# Reading an antibody interface on a STAS domain, substitution by substitution

The starting design is an antibody Fv modelled against a STAS domain-containing protein from Planctomycetota. Every structure and binding effect here is inferred by computation, and none is observed.

Target sequence: MPADYPPEIVKEGQVTVVALGPEYENLDEPRLDALTEVLLQVAETASPPVVVLDLSHTLFFGSAFIEVIFRMWNRLNHRDGGRFCICGLSEYCTEVLQVTHLDKLWETYANRDEAIKALNS

Starting Fv: VH: QVQLVESGGGVVQPGRSLRLSCAASGFTFSSYNMHWVRQAPGKGLEWVAVMYLKKDSADYVDSVKGRFTISRDNSKNTLYLQMNRLRAEDTAVYYCARESWYEEDDNEIYDGFGLDVWGQGTTVTVSS VL: DIQMTQSPSSLSASVGDRVTITCRASQGIGSFFGWYQQKPGKAPKRLIYAASKLTSGVPSRFSGSGSGTEFTLTISSVQPEDFVTYYCLQAFSLPWTFGGGTKVEIK

Structure prediction before any mutation:
Amino acid sequence: MPADYPPEIVKEGQVTVVALGPEYENLDEPRLDALTEVLLQVAETASPPVVVLDLSHTLFFGSAFIEVIFRMWNRLNHRDGGRFCICGLSEYCTEVLQVTHLDKLWETYANRDEAIKALNS
Amino acid sequence: QVQLVESGGGVVQPGRSLRLSCAASGFTFSSYNMHWVRQAPGKGLEWVAVMYLKKDSADYVDSVKGRFTISRDNSKNTLYLQMNRLRAEDTAVYYCARESWYEEDDNEIYDGFGLDVWGQGTTVTVSS
Amino acid sequence: DIQMTQSPSSLSASVGDRVTITCRASQGIGSFFGWYQQKPGKAPKRLIYAASKLTSGVPSRFSGSGSGTEFTLTISSVQPEDFVTYYCLQAFSLPWTFGGGTKVEIK
Repeated sequence: MPADYPPEIVKEGQVTVVALGPEYENLDEPRLDALTEVLLQVAETASPPVVVLDLSHTLFFGSAFIEVIFRMWNRLNHRDGGRFCICGLSEYCTEVLQVTHLDKLWETYANRDEAIKALNS
Repeated sequence: QVQLVESGGGVVQPGRSLRLSCAASGFTFSSYNMHWVRQAPGKGLEWVAVMYLKKDSADYVDSVKGRFTISRDNSKNTLYLQMNRLRAEDTAVYYCARESWYEEDDNEIYDGFGLDVWGQGTTVTVSS
Repeated sequence: DIQMTQSPSSLSASVGDRVTITCRASQGIGSFFGWYQQKPGKAPKRLIYAASKLTSGVPSRFSGSGSGTEFTLTISSVQPEDFVTYYCLQAFSLPWTFGGGTKVEIK
């Protein structure tokens, strides 16, 4: 099923930014299936495969969304020149990445502009 | 022929130090997170530490923090565990293990997570 | 820390029996979970990753199920080489934690 609230997808230079809107303040199971299809499609098709996931409107997520992020990253990692980062994490979501130690696998930035600058270099 | 081979185990007195090595071959060592897992005699498995791709990043189980240091030398394809101020409870077989992020089966990429390659282990005995 | 409660700690079975081993996590871990087999004197070997996926080369008599907090390893028809020890592992948050182990013994 298509996502009821599709993410904003914009290209800035070589970087594709995928931004979740305020409808995804709490990422829970009923909304994840449709969103997952969109996010994985971006990870599989972005050209170049350089993607920022912008979570600036998301306050909470759990293990289910962490699996989605992991699947995006794996797809990008398997493409030549693939790069991935996250921006706009809330304090809670930052702690979630820290306790899972995924903050050691994924670069994170305070906002979209910083992420784009890092990936365009 | 992905392979991990540990060395450096031995018998030492409490308070002493040992350095374990894990030589990797058959894969791109610098592309993987690497772990140490230990098993006390007759007991279960205990995760000890991880060394991330970033060579300054590591995490430890609480019981070894401040005493053990995990490190890697990508030019030598070698993982290390420096064990200081050893205690009797550190007595164990120490395994190094490779973290995997995916599996391929048929035409699909499956998101795998865990320790897919293990060494044979090296034994550390701490006794007075 | 996430506690992994593995049961039973040991069980007896005859060749051909169906064997079931369970692990329960103290909090939700999604599918960041695997099953490992350890023969005496050897390193562990991964059997199941992502809760339910067979590692390449593992016989199809092994299967895993579950997500979240409850996970099951099933051996549909136990063979002589399967009478060894099994561990579960959560790989969701550090420290990664193993279950206490299940020794499968021949009856």

HC and LC denote the antibody's heavy and light chains, each numbered sequentially. The Fv sits on a mostly helical surface. In CDR-H3, HC Trp101 and Phe113 rest on target Phe70, HC Tyr102 and Ile109 meet target His78, and HC Asp111 pairs with target Arg71 and Arg75. CDR-H2 reaches target His101, a loop residue, and Lys104, while the LC covers target Ser63, Ile66, Glu67 and Thr100.

Each variant is built on and compared with the incumbent, the best design so far.

## 1. HC W101F

The prediction is that HC W101F weakens binding. Trp101 lies against target Phe70 and Trp73, and its backbone hydrogen-bonds to target Asn74. With phenylalanine, the model cannot place the Fv reliably, perhaps because the smaller ring covers less of this aromatic patch. The starting design stays.

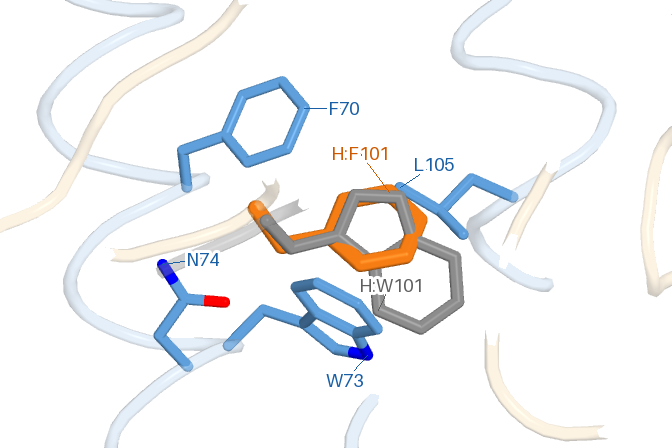
HC W101F, old side chain gray and new orange, with target Phe70, Trp73, Asn74 and Leu105 in blue. Throughout, dashed lines are the polar contacts of just the one model drawn; some don't hold up in repeat predictions, and the text doesn't count them.

## 2. LC S93Q

Given LC S93Q, the Fv is expected to bind about as well as before. Ser93, in CDR-L3, grazes target Val99 and Thr100, while glutamine brushes only Val99. Elsewhere, HC Asp59 stops packing against target His101. A longer polar side chain seems to add little, and it is not kept.

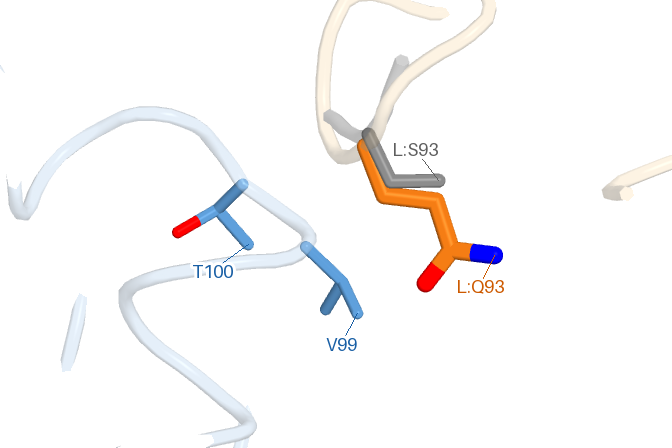
LC S93Q beside target Val99 and Thr100.

## 3. HC D59Y/LC F32Y

HC D59Y/LC F32Y pushes predicted binding sharply downward. Asp59, in CDR-H2, hydrogen-bonds to target His101 and forms a salt bridge with Lys104, which tyrosine cannot reproduce. LC Phe32, against target Ile66 and Glu67, gains a hydroxyl. No dependable pose emerges, and either substitution could be responsible. Both are dropped.

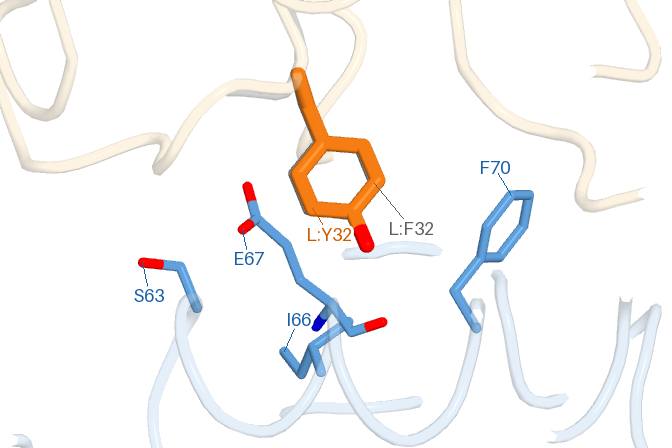
LC F32Y, laid onto the earlier design's pose, with target Ser63, Ile66, Glu67 and Phe70.

## 4. HC E99M/LC S31Q

With HC E99M/LC S31Q engineered in, the target is expected to find the Fv a much looser partner. HC Glu99, in CDR-H3, only skims target Leu105, and LC Ser31, in CDR-L1, bonds to target Glu67 through its backbone. These contacts do not explain the loss, and the variant's placement is uncertain. The incumbent stands.

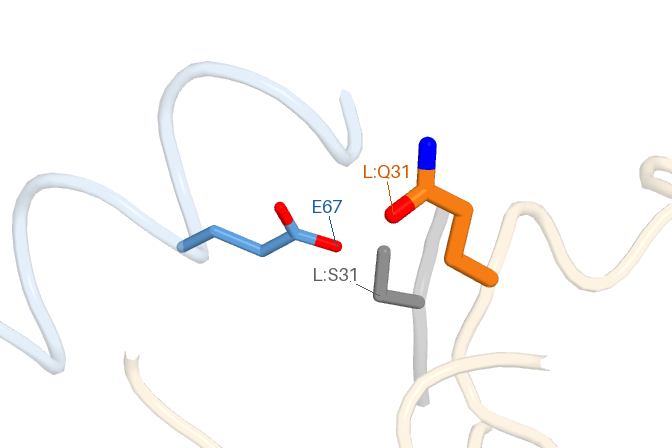
LC S31Q near target Glu67.

## 5. HC W101M

Carrying HC W101M, the modelled complex appears far less stable than the incumbent's, with no settled binding mode. Methionine is hydrophobic but offers target Phe70 and Trp73 no ring. The order of tryptophan, then phenylalanine, then methionine suggests that broad aromatic surface matters here. Trp101 stays.

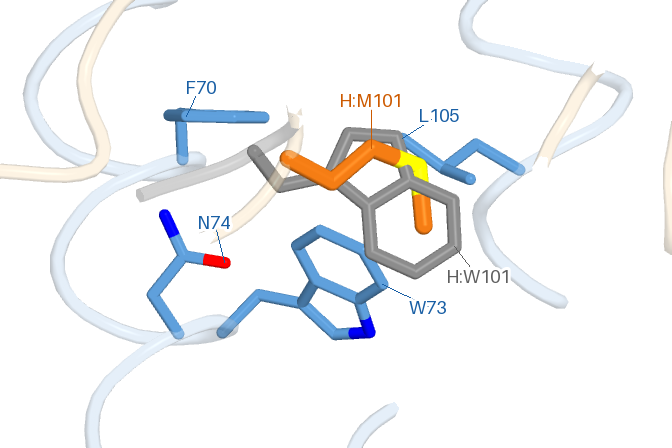
HC W101M among target Phe70, Trp73, Asn74 and Leu105.

## 6. HC N33S/LC F92M

HC N33S/LC F92M is expected to weaken binding greatly. HC Asn33, in CDR-H1, has only glancing contact with target Leu105, whereas LC Phe92 spreads across target Ser63, Ile66 and Thr100. Losing that ring is a plausible cause, but it is not tested alone, and no trustworthy pose remains. Neither change is kept.

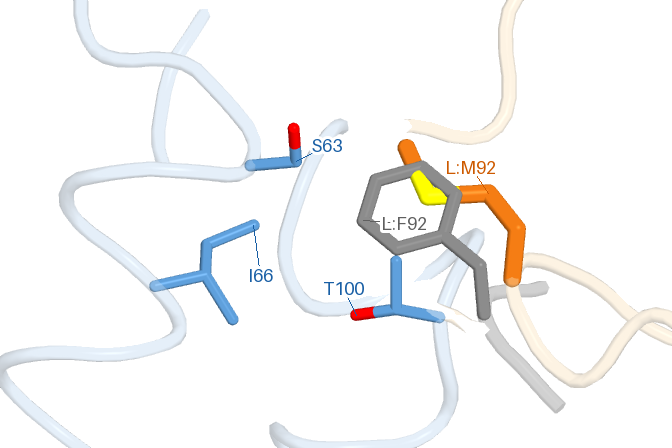
LC F92M with target Ser63, Ile66 and Thr100.

## 7. HC F113L

If the Fv is given HC F113L, it is predicted to bind much worse. Phe113 meets target Phe70, ring against ring. Leucine preserves hydrophobicity but changes shape, and the docking becomes unreliable, so hydrophobicity alone seems insufficient. The variant is set aside.

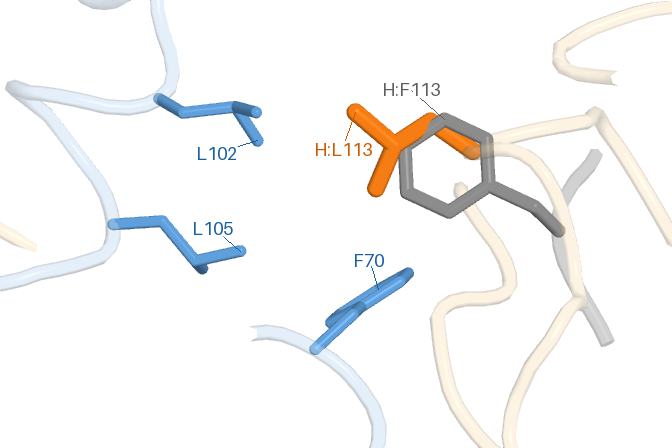
HC F113L near target Phe70, Leu102 and Leu105.

## 8. HC I109V/F113S

Basically, HC I109V/F113S drives computed binding far downward. Valine shortens the side chain touching target His78, and serine puts a small polar group where a ring met target Phe70. Both remove nonpolar surface, though their effects cannot be separated. The pose is unresolved, and the incumbent remains.

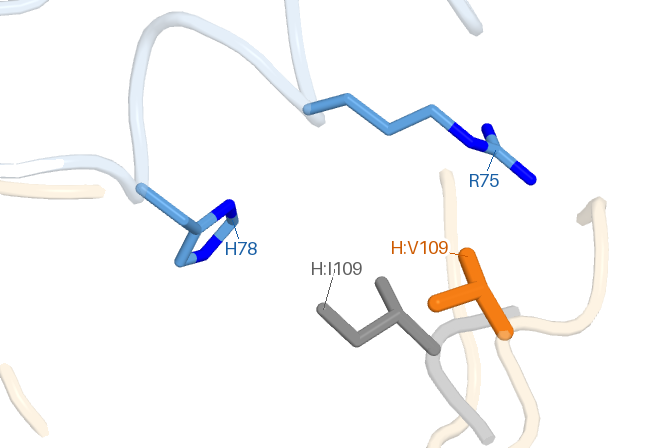
HC I109V beside target Arg75 and His78.

## 9. HC Y102W/LC I29K

Engineering in HC Y102W/LC I29K is predicted to give the target a far looser partner. Tryptophan enlarges the ring resting on target His78, while lysine brings charge to a CDR-L1 position that scarcely reaches target Ser63. Crowding or a disturbed loop is possible, but there is no credible pose to check. Both are discarded.

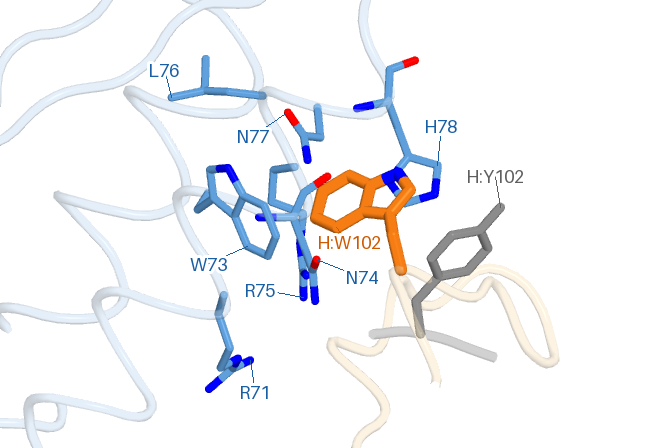
HC Y102W, laid onto the earlier design's pose, with target Arg71 and Trp73 through His78.

## 10. HC S57R

With HC S57R, the computed complex looks much less stable. Ser57, in CDR-H2, lies just within reach of target Lys104. Arginine brings bulk and positive charge toward that lysine, so repulsion is a reasonable inference, although the model finds no convincing arrangement. Serine stays.

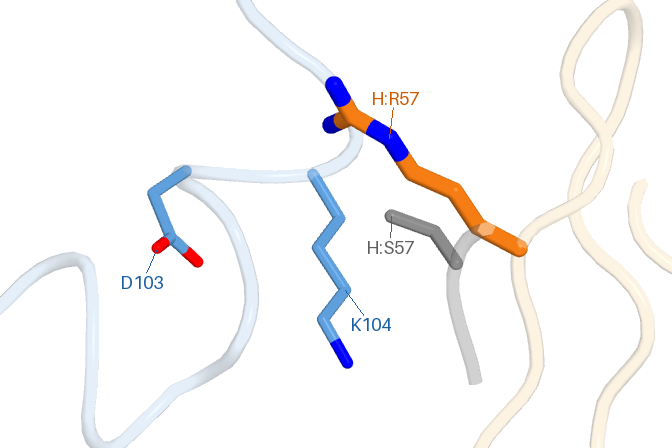
HC S57R near target Asp103 and Lys104.

## 11. HC I109M

The prediction is that HC I109M weakens binding. Ile109 leans on target His78, and methionine replaces its compact, branched side chain with a flexible one. That may support the contact less well, but the variant's orientation is in doubt. It is not adopted.

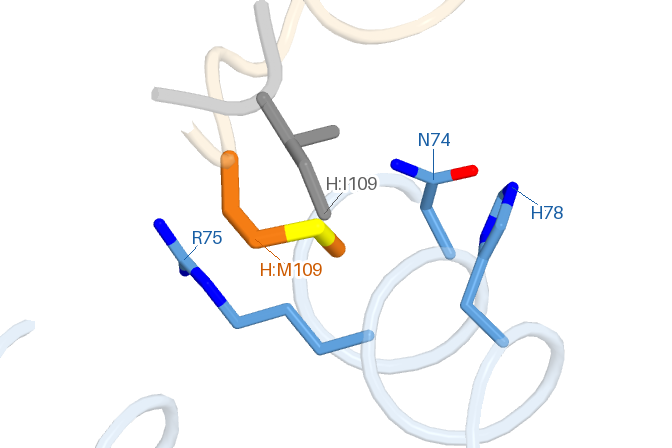
HC I109M with target Asn74, Arg75 and His78.

## 12. HC F113I

Given HC F113I, the Fv is predicted to bind better. Where phenylalanine packed against target Phe70, isoleucine only brushes Phe70 and His101. Meanwhile HC Trp101 gains contact with target Leu105, and HC Asp59 loses its packing on target His101.

The benefit may therefore be indirect. Isoleucine branches closer to the backbone than leucine, which fared badly, and that shape may let CDR-H3 settle more favorably. This variant becomes the incumbent.

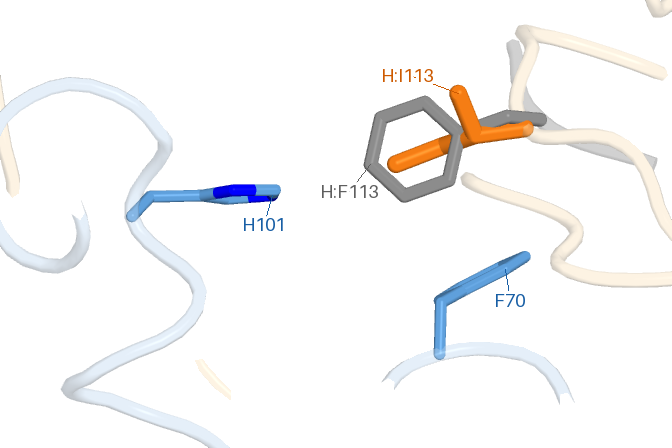
HC F113I beside target Phe70 and His101.

## 13. HC I109L

HC I109L sends predicted binding steeply downward. Leucine merely moves the branch point of the side chain facing target His78, yet the model loses any firm placement. Together with the methionine result, this suggests that isoleucine's particular shape matters. The incumbent is unchanged.

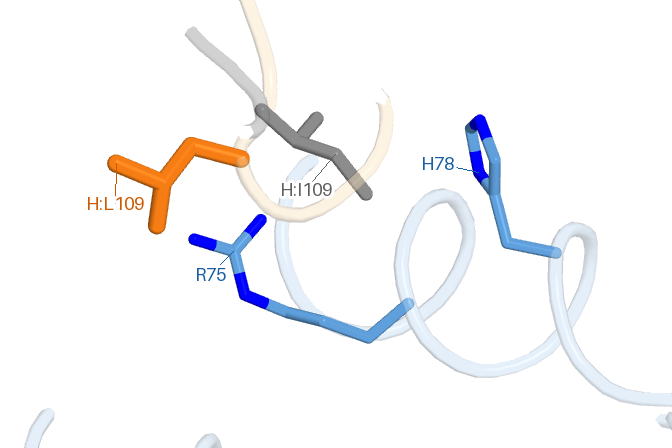
HC I109L, laid onto the earlier design's pose, with target Arg75 and His78.

## 14. LC S31G/F92D

If LC S31G/F92D is engineered in, the target is predicted to find the Fv a much looser partner. Glycine could retain the backbone bond to target Glu67 but may loosen CDR-L1. Aspartate replaces the ring on target Ile66 with negative charge near Glu67. Either could hurt, and no clear pose distinguishes them. Neither goes forward.

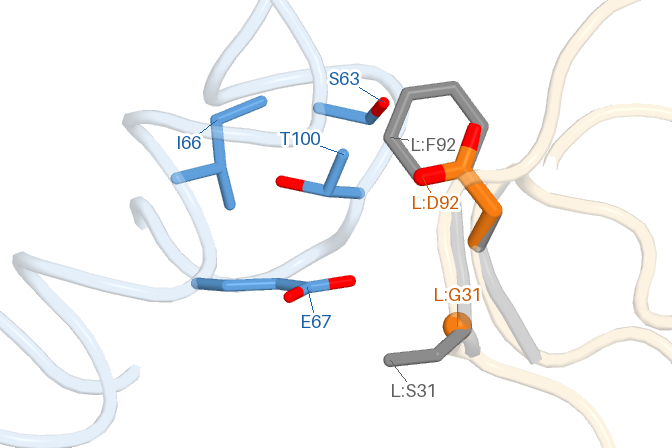
LC F92D and S31G, laid onto the earlier design's pose, with target Ser63, Ile66, Glu67 and Thr100.

## 15. HC E99N/LC S93L

Carrying HC E99N/LC S93L, the modelled complex appears far more stable. In the incumbent, HC Glu99 hydrogen-bonds to target His101; asparagine makes no persistent target contact. LC Ser93 rests on target Val99, whereas leucine packs against target Thr100 and Leu102, a nonpolar fit that glutamine did not offer.

The surroundings shift too. HC Asp59 gains a hydrogen bond to target His101, the HC Ala58 backbone bonds to target Lys104, and HC Tyr52 trades packing on His101 for target Leu105. LC Phe32 leaves target Ile66, and LC Phe92 leaves target Thr100. Neither substitution is tested alone, so the credit belongs to the pair, which joins the incumbent.

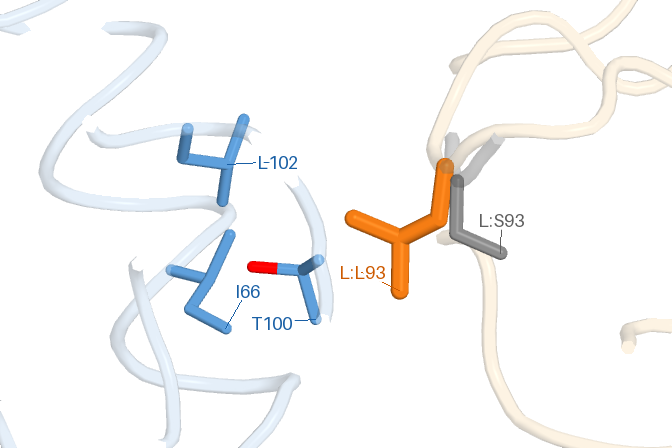
LC S93L, with the old binder laid onto the new pose, near target Ile66, Thr100 and Leu102.

## 16. HC W101F/I109L

HC W101F/I109L is expected to weaken binding greatly. Phe101 keeps target Trp73 and the backbone bond to Asn74 but loses Phe70 and Leu105. Leu109 still touches target Arg75 and His78 and adds Asn74, but lacks isoleucine's backbone bond to Arg75. Each substitution was unfavorable alone in earlier designs, so both may contribute. The incumbent holds.

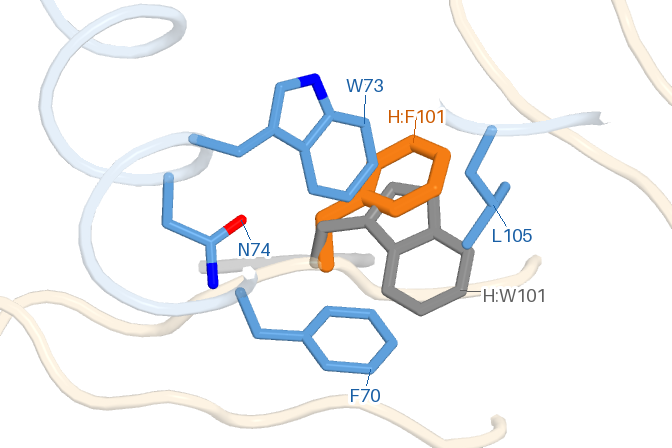
HC W101F with target Phe70, Trp73, Asn74 and Leu105.

## What this target wants

The best design carries HC E99N/F113I and LC S93L. Its interface is modelled with confidence, and its predicted binding is far better than that of the start.

Final Fv: VH: QVQLVESGGGVVQPGRSLRLSCAASGFTFSSYNMHWVRQAPGKGLEWVAVMYLKKDSADYVDSVKGRFTISRDNSKNTLYLQMNRLRAEDTAVYYCARNSWYEEDDNEIYDGIGLDVWGQGTTVTVSS VL: DIQMTQSPSSLSASVGDRVTITCRASQGIGSFFGWYQQKPGKAPKRLIYAASKLTSGVPSRFSGSGSGTEFTLTISSVQPEDFVTYYCLQAFLLPWTFGGGTKVEIK

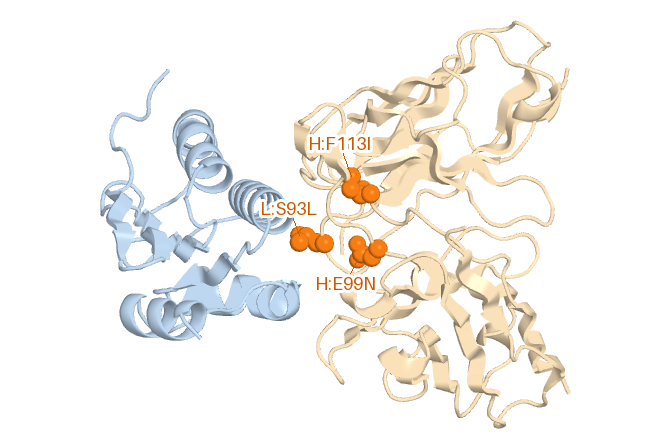
The final complex, target pale blue and binder pale orange, with side chains that differ from the start as orange spheres.

The predictions favor a broad aromatic at HC 101, where tryptophan spans target Phe70, Trp73 and Leu105. They prefer isoleucine at HC 109, against target Arg75 and His78, and at HC 113. They also favor nonpolar leucine at LC 93, on target Thr100 and Leu102, when paired with HC Asn99.

Other contacts are retained without being tested in isolation. Acidic HC Asp59 meets target His101 and Lys104, and HC Asp111 meets target Arg71 and Arg75. Aromatic HC Tyr52 covers target Lys104 and Leu105, HC Tyr102 reaches target His78, and LC Phe32 and Phe92 share the surface from target Ser63 to Phe70.

The predictions argue against shrinking HC Trp101, placing arginine at HC 57 near target Lys104, and treating leucine as interchangeable with isoleucine in CDR-H3.